# Mutations in a minibinder against a Pseudomonas carbohydrate binding protein

The target is a carbohydrate binding protein from an unclassified Pseudomonas.

Target sequence: MSQQSEKTNLLKNGDFSEAGLHWKAIDAKKVDYRDGYCALQTPGSINREISIQGGGSFRFSAKMRTDPRAYGRVRLLIEPSWSIIELNLSNSDDWTFAYTDFSVGSDATSFKIKLEAADGSLETFGVYVDDVVLERR

Starting binder: QIFYLEDIKKANVSPEAYKDVEEVFDEYFFGEYPSVKDIIKQLEKIIKKFDKFEKKYPDSKVIKPLKEYFKKIYKSEVEFEKYLKKQ

Folding the sequences together gives this model.
């Protein structure tokens, strides 16, 4: 259910139920919004930015799956501190959940998020991402 | 994996140093990388830039920790590349 934690979740369409809504694709031919997840062909990526005020504590999470030798990264950059949260996976054909908890001070102004693929086949899709969630805790 | 950098406050960094470091993070975060090898090459360039920043900002308390942060990422990516080559 994509509506779980809706009051605290800052990322609409992190489950890709509305395809690419709210996401910017880099090289759109290498991005495919399948039924309920995002598929990436190396070196395709998607990104977004959200504004934040008041600081707080958060959980950043996603599910990933990859083809053999493909390297998937789901990354969040906190500004202006430059902390990077990275969830990554390779060589795993089962959906794998990953998360991290983090806190930011009141000077934080934005989170930039990028989902990307590296390695694996350059001719086919190889990194699959779903349920990208950023929760206030 | 989680690469978490402890709070670097903008107020603790001179405007010039902040701009130099911001450019590095933008290039790293938004770069396009066909392979882990390309990621490693970018990290090598970043570490060399931080060698220059250490000279440019000798009194900075953030440049050396940032260099070590990128060195940790570099080591992780090198080990990962070895793993991929064995597949």

All structures and binding outcomes here are predictions from a modeled interface, not measurements.

## Glu22→Lys

Glu22, in the binder's first helix, lies near the like charge of target Glu79. With lysine there, computed binding goes up, and this mutant becomes the best design so far. Lys22 forms a salt bridge with target Glu79 but also approaches target Lys112. The charge pairing may help in this background, although contacts shift elsewhere too and could account for the gain.

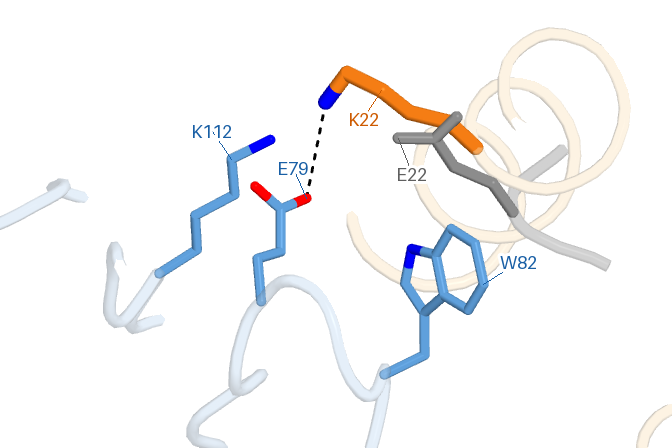
Glu22→Lys, with the old side chain gray, the new one orange, and target Glu79, Trp82 and Lys112 blue. The close-ups each come from a single predicted structure, whose polar contacts are dashed; a bond that most other predictions lack is treated as absent in the text.

## Val21→Tyr + Ser35→Asn + Tyr69→Trp

Binder Val21 rests against target Trp82, Ser35 grazes target Ala118 and Asp119, and Tyr69 hydrogen-bonds to the target backbone at Trp82 and Ile84. The mutant is predicted to bind far worse and is dropped. Tyr21 still meets target Trp82, and Asn35 gains a backbone bond to target Ala118. Trp69 lies against target Ile84 without tyrosine's hydrogen bonds. Their loss or the added bulk may be responsible.

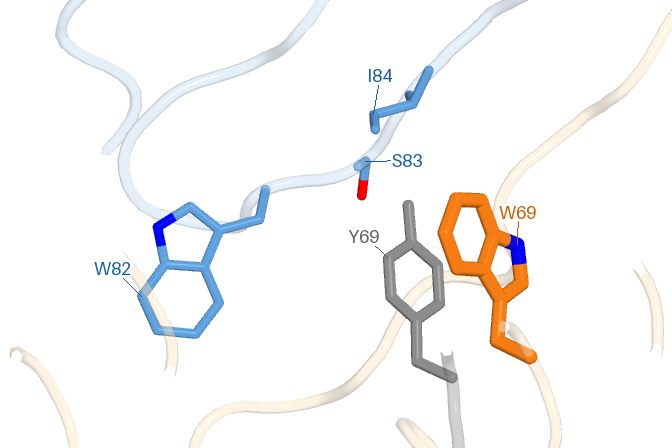
Tyr69→Trp beside target Trp82, Ser83 and Ile84.

## Ile2→Leu + Ile39→Glu

Ile2, in the binder's strand, contacts target Ile85 and Thr100, while Ile39 in the second helix only skims target Tyr71, Arg73 and Ala118. The predicted effect is positive, and both mutations are kept. Leu2 retains the contact with target Ile85. Glu39 forms salt bridges with target Arg73 and Arg75, and binder Glu77 now also pairs with the latter. Matching these arginines with acids is the likeliest benefit, though neither mutation is tested alone.

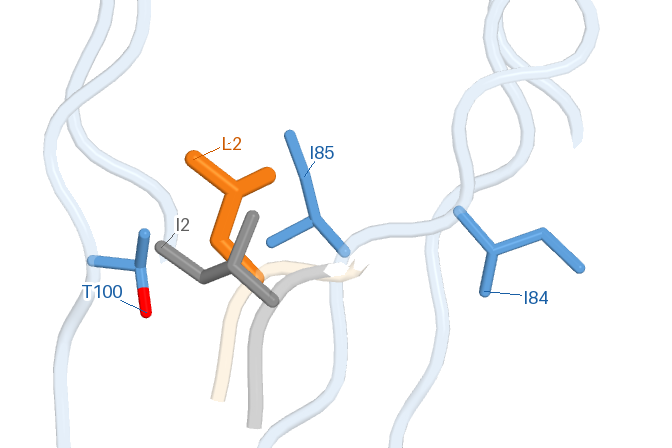
Ile2→Leu beside target Ile84, Ile85 and Thr100.

## Leu5→Lys + Phe80→Thr

Binder loop residue Leu5 brushes target Ser81 and Ser83, and Phe80 in the third helix leans on target Tyr71 and Ser90. This mutant is superior by the score and is carried forward. Lys5 reaches target Val104 and Gly105, while Thr80 still touches target Tyr71. Binder Glu32 also gains a hydrogen bond to the backbone of target Ser45 and leaves the like charge of target Asp27, so part of the benefit may be indirect.

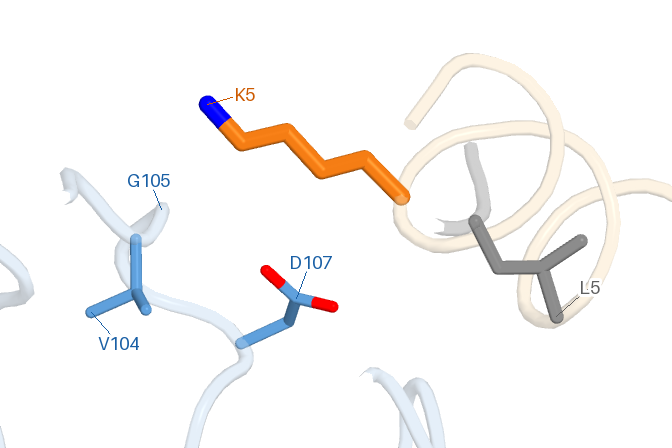
Leu5→Lys near target Val104, Gly105 and Asp107, with the old binder overlaid on the new pose.

## Phe29→Leu + Phe30→Ala + Ser35→Tyr

Phe29, in the binder's first helix, covers target strand residues Arg75 to Leu77, Ile84 and Lys112 to Lys114. Its neighbor Phe30 contacts target Asn47 and Lys112, and loop residue Ser35 skirts target Ala118 and Asp119. Computed binding goes down sharply, and the mutations are discarded. Leu29 keeps only target Leu77 and a backbone bond to target Lys114, Ala30 scarcely reaches the target, and the binder shifts. Tyr35 finds target Asp119 and Leu122, apparently too little to replace the two rings.

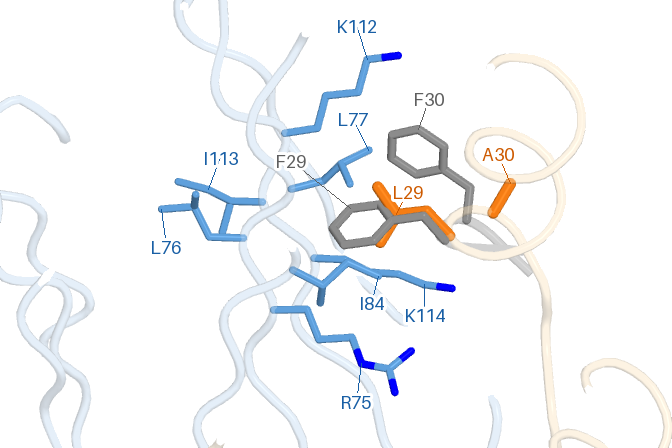
Phe29→Leu + Phe30→Ala among target Arg75, Leu77, Ile84, Lys112 and Lys114.

## Lys22→Gln + Glu32→Arg

Binder Lys22 pairs with target Glu79, and loop residue Glu32 lies along target Ile26 and Pro43 to Ser45, hydrogen-bonding to the serine. Predicted binding is about the same, so the best design so far stands. Gln22 hydrogen-bonds to target Glu79, and Arg32 forms a salt bridge with target Asp27. One set of polar contacts seems to substitute for another.

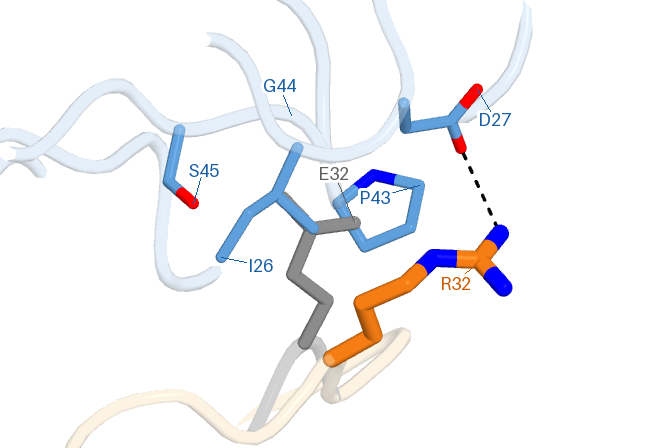
Glu32→Arg beside target Ile26, Asp27, Pro43, Gly44 and Ser45.

## Phe29→Asp + Phe30→Thr + Glu32→Ile

The binder's two phenylalanines cover the patch around target Leu77 and Lys112, and Glu32 bonds to target Ser45. The mutant is far inferior by the score and is set aside. Asp29 holds only its backbone bond to target Lys114, Thr30 makes little contact, and Ile32 touches target Pro43. Two salt bridges from the first helix also disappear. Lost aromatic packing is again the probable cause.

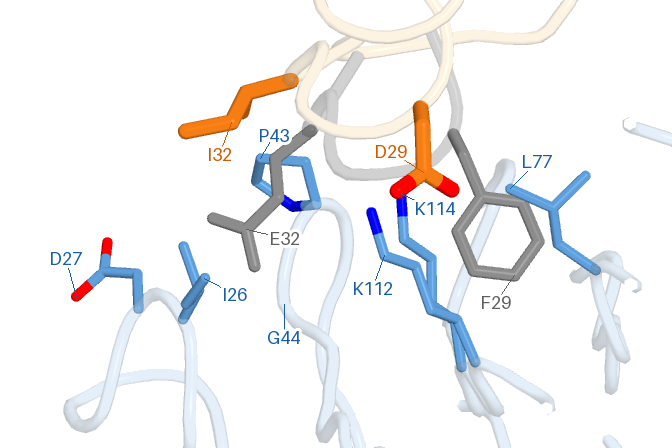
Phe29→Asp + Glu32→Ile with target Ile26, Pro43, Leu77, Lys112 and Lys114.

## Phe25→Ile + Glu32→Ile

Phe25, in the binder's first helix, sits against target Trp82, while Glu32 lies against target Ile26 and Pro43 to Ser45. The predicted effect is neutral, and neither mutation is kept. Ile25 contacts target Leu77 and Trp82, and Ile32 contacts target Ile26 and Pro43. Tolerance of Ile32 here points to positions 29 and 30 as the source of the preceding loss.

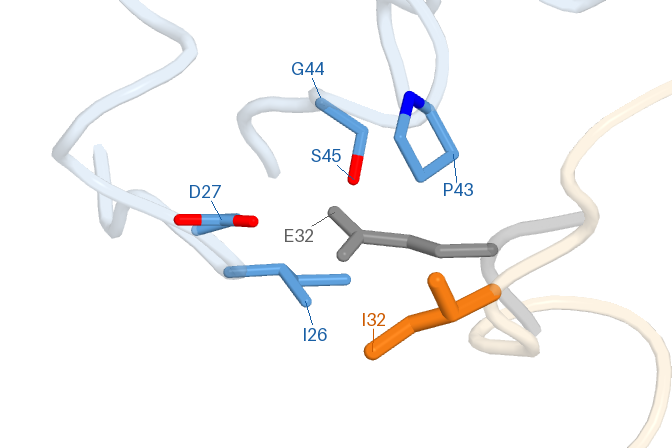
Glu32→Ile beside target Ile26, Asp27, Pro43, Gly44 and Ser45.

## Glu39→Arg + Glu77→Arg

These glutamates, on the binder's second and third helices, each form salt bridges with target Arg73 and Arg75. The predicted effect is strongly negative, and the glutamates stay. The mutant cannot be placed reliably on the target, so its contacts are unknown. Repulsion between binder and target arginines is a reasonable inference.

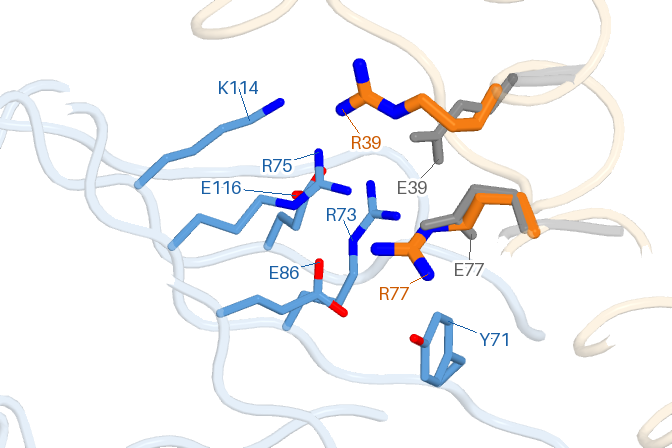
Glu39→Arg + Glu77→Arg overlaid on the earlier pose, near target Tyr71, Arg73, Arg75 and Glu86.

## Tyr18→Arg + Val36→Thr + Tyr83→His

Binder Tyr18 touches target Trp82, Val36 sits against target Tyr71 and Asp119, and Tyr83 grazes target Ser90. Computed binding hardly moves, and the mutant is not adopted. Arg18 and His83 keep similar contacts, while Thr36 exchanges packing for another hydrogen bond to target Asp119, possibly an even trade.

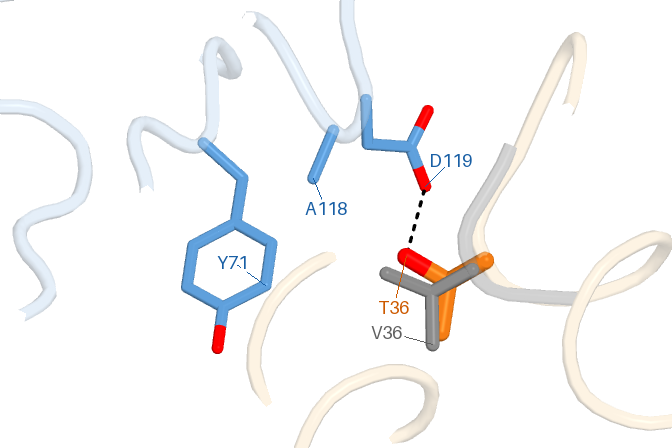
Val36→Thr beside target Tyr71, Ala118 and Asp119.

## Tyr4→Ile

Tyr4, in the binder's strand, rests on target Ser83. The mutant is level by the score, and tyrosine is retained. Ile4 only brushes target Ser81, suggesting that the ring contributes little in this pose.

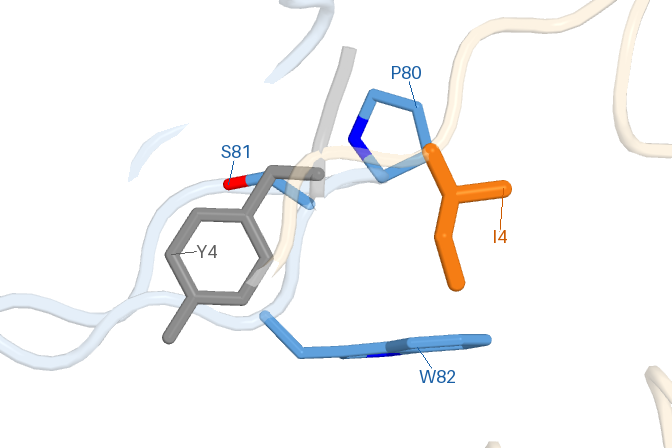
Tyr4→Ile near target Pro80, Ser81 and Trp82, with the old binder overlaid on the new pose.

## Gln1→His + Tyr28→Gln

The binder's terminal Gln1 skims target Ile85, and Tyr28 in its first helix hydrogen-bonds to target Arg75 and contacts target Ile84. This mutant is predicted to bind worse and is dropped. His1 remains peripheral, and Gln28 has only a glancing contact with target Arg75. The shorter side chain probably cannot replace tyrosine's interactions, though His1 may share the blame.

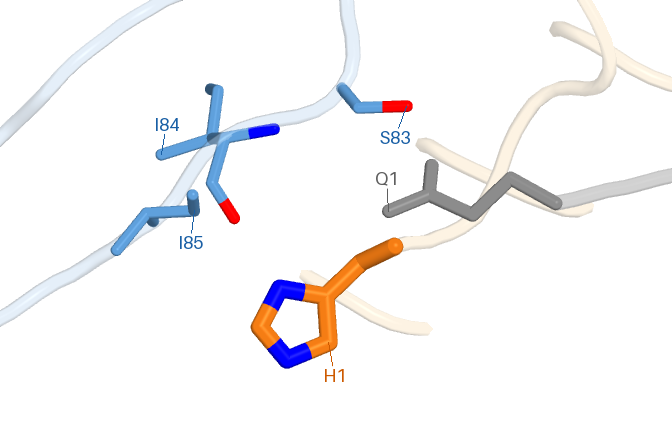
Gln1→His near target Ser83, Ile84 and Ile85, with the old binder overlaid on the new pose.

## Tyr4→Ile + Lys22→Glu

Binder Tyr4 touches target Ser83, and Lys22 pairs with target Glu79 close to target Lys112. Predicted binding is essentially unchanged, and the best design so far remains. Ile4 has no lasting contact, and Glu22 again faces target Glu79. Undoing the first mutation costs little here, so its salt bridge appears dispensable in this background.

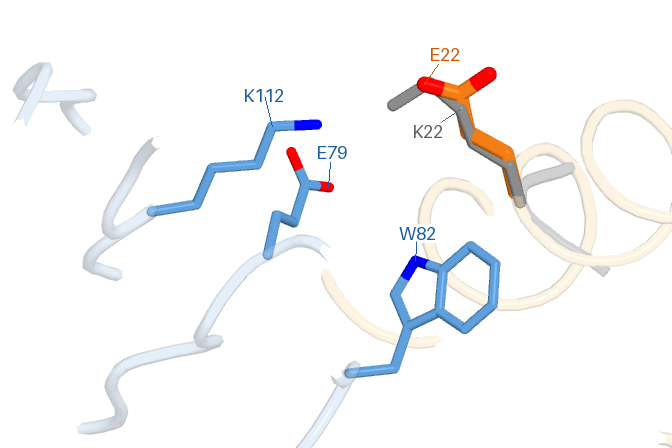
Lys22→Glu beside target Glu79, Trp82 and Lys112.

## Gln1→Gly + Glu6→Ala + Ile73→Leu

Binder Gln1 and Ile73 lightly touch target Ile85 and Ile84, respectively, while loop residue Glu6 has no stable partner on the target. Computed binding goes up, and all three mutations are kept. Ala6 settles against target Trp82, its backbone bonding to target Ser83. Gly1 stays marginal, and Leu73 makes no persistent contact. Binder Leu2 gains a backbone bond to target Glu86, and Phe3 meets target Ile85. Closer pairing of the binder and target strands may explain the gain, which cannot be assigned to one mutation.

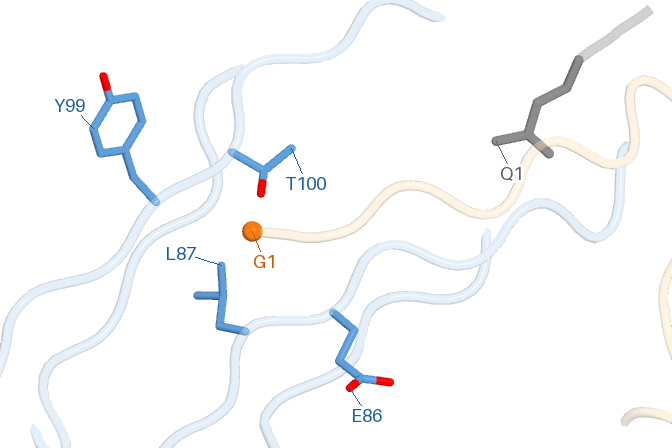
Gln1→Gly near target Glu86, Leu87, Tyr99 and Thr100, with the old binder overlaid on the new pose.

## Tyr18→Ile + Glu39→Asp

Binder Tyr18 lies against target Pro80 and Trp82, and Glu39 bridges target Arg73 and Arg75. The predicted effect is negative, so neither mutation is kept. Ile18 hardly reaches target Trp82, and Asp39 pairs only with target Arg73. Both replacements may simply be too short.

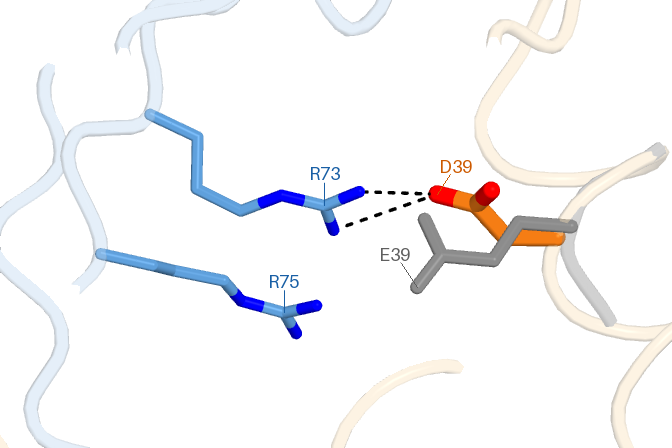
Glu39→Asp beside target Arg73 and Arg75.

## Tyr4→Ile + Val21→Ala

Binder Tyr4 now lies against target Ile84 and Glu86, sharing a backbone bond with the former, and Val21 contacts target Trp82. The mutant is inferior by the score and is discarded. Ile4 keeps the backbone bond but loses the packing, and Ala21 only grazes target Trp82. The earlier tolerance of Ile4 casts suspicion on Ala21, but Tyr4 has since changed partners, so either mutation could matter.

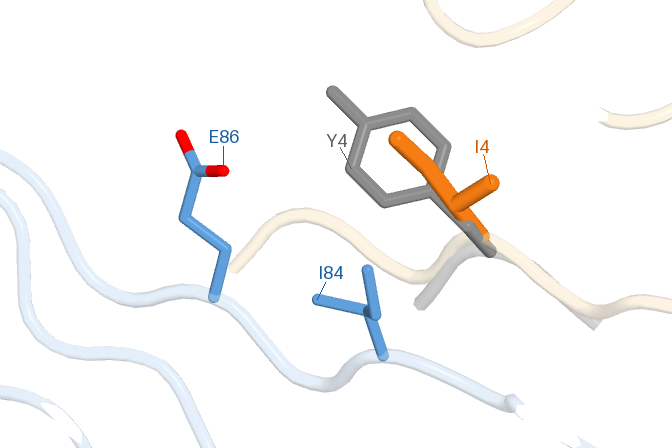
Tyr4→Ile beside target Ile84 and Glu86.

## The resulting design and what the target favors

The best design overall carries Gln1→Gly + Ile2→Leu + Leu5→Lys + Glu6→Ala + Glu22→Lys + Ile39→Glu + Ile73→Leu + Phe80→Thr. It is predicted to bind far better than the starting binder, and its interface is modeled with confidence.

Final binder: GLFYKADIKKANVSPEAYKDVKEVFDEYFFGEYPSVKDEIKQLEKIIKKFDKFEKKYPDSKVIKPLKEYFKKLYKSEVETEKYLKKQ

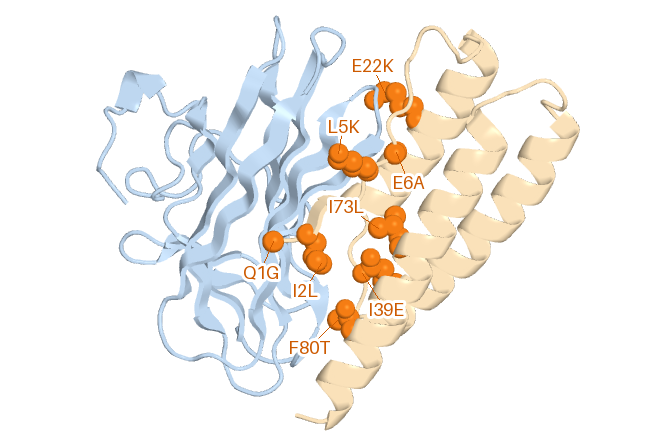
The final complex, with the target pale blue, the binder pale orange and the side chains that differ from the start as orange spheres.

The predictions favor aromatic rings at binder positions 29 and 30, over the target strands around Leu77 and Lys112, and glutamates at 39 and 77, facing target Arg73 and Arg75. They also favor a binder strand at positions 2 to 4 paired with target Ile84 to Glu86, and nonpolar contact with target Trp82 from positions 6, 18, 21 and 25. Hydrogen-bonding tyrosines at binder positions 28 and 69 appear worth keeping. Most of these preferences are inferred from combined mutations.

Binder positions 22 and 32 accept varied side chains. The predictions argue against positive charge opposite the target's arginine pair, removal of both rings at 29 and 30, and side chains too short to reach target Trp82 or Arg75.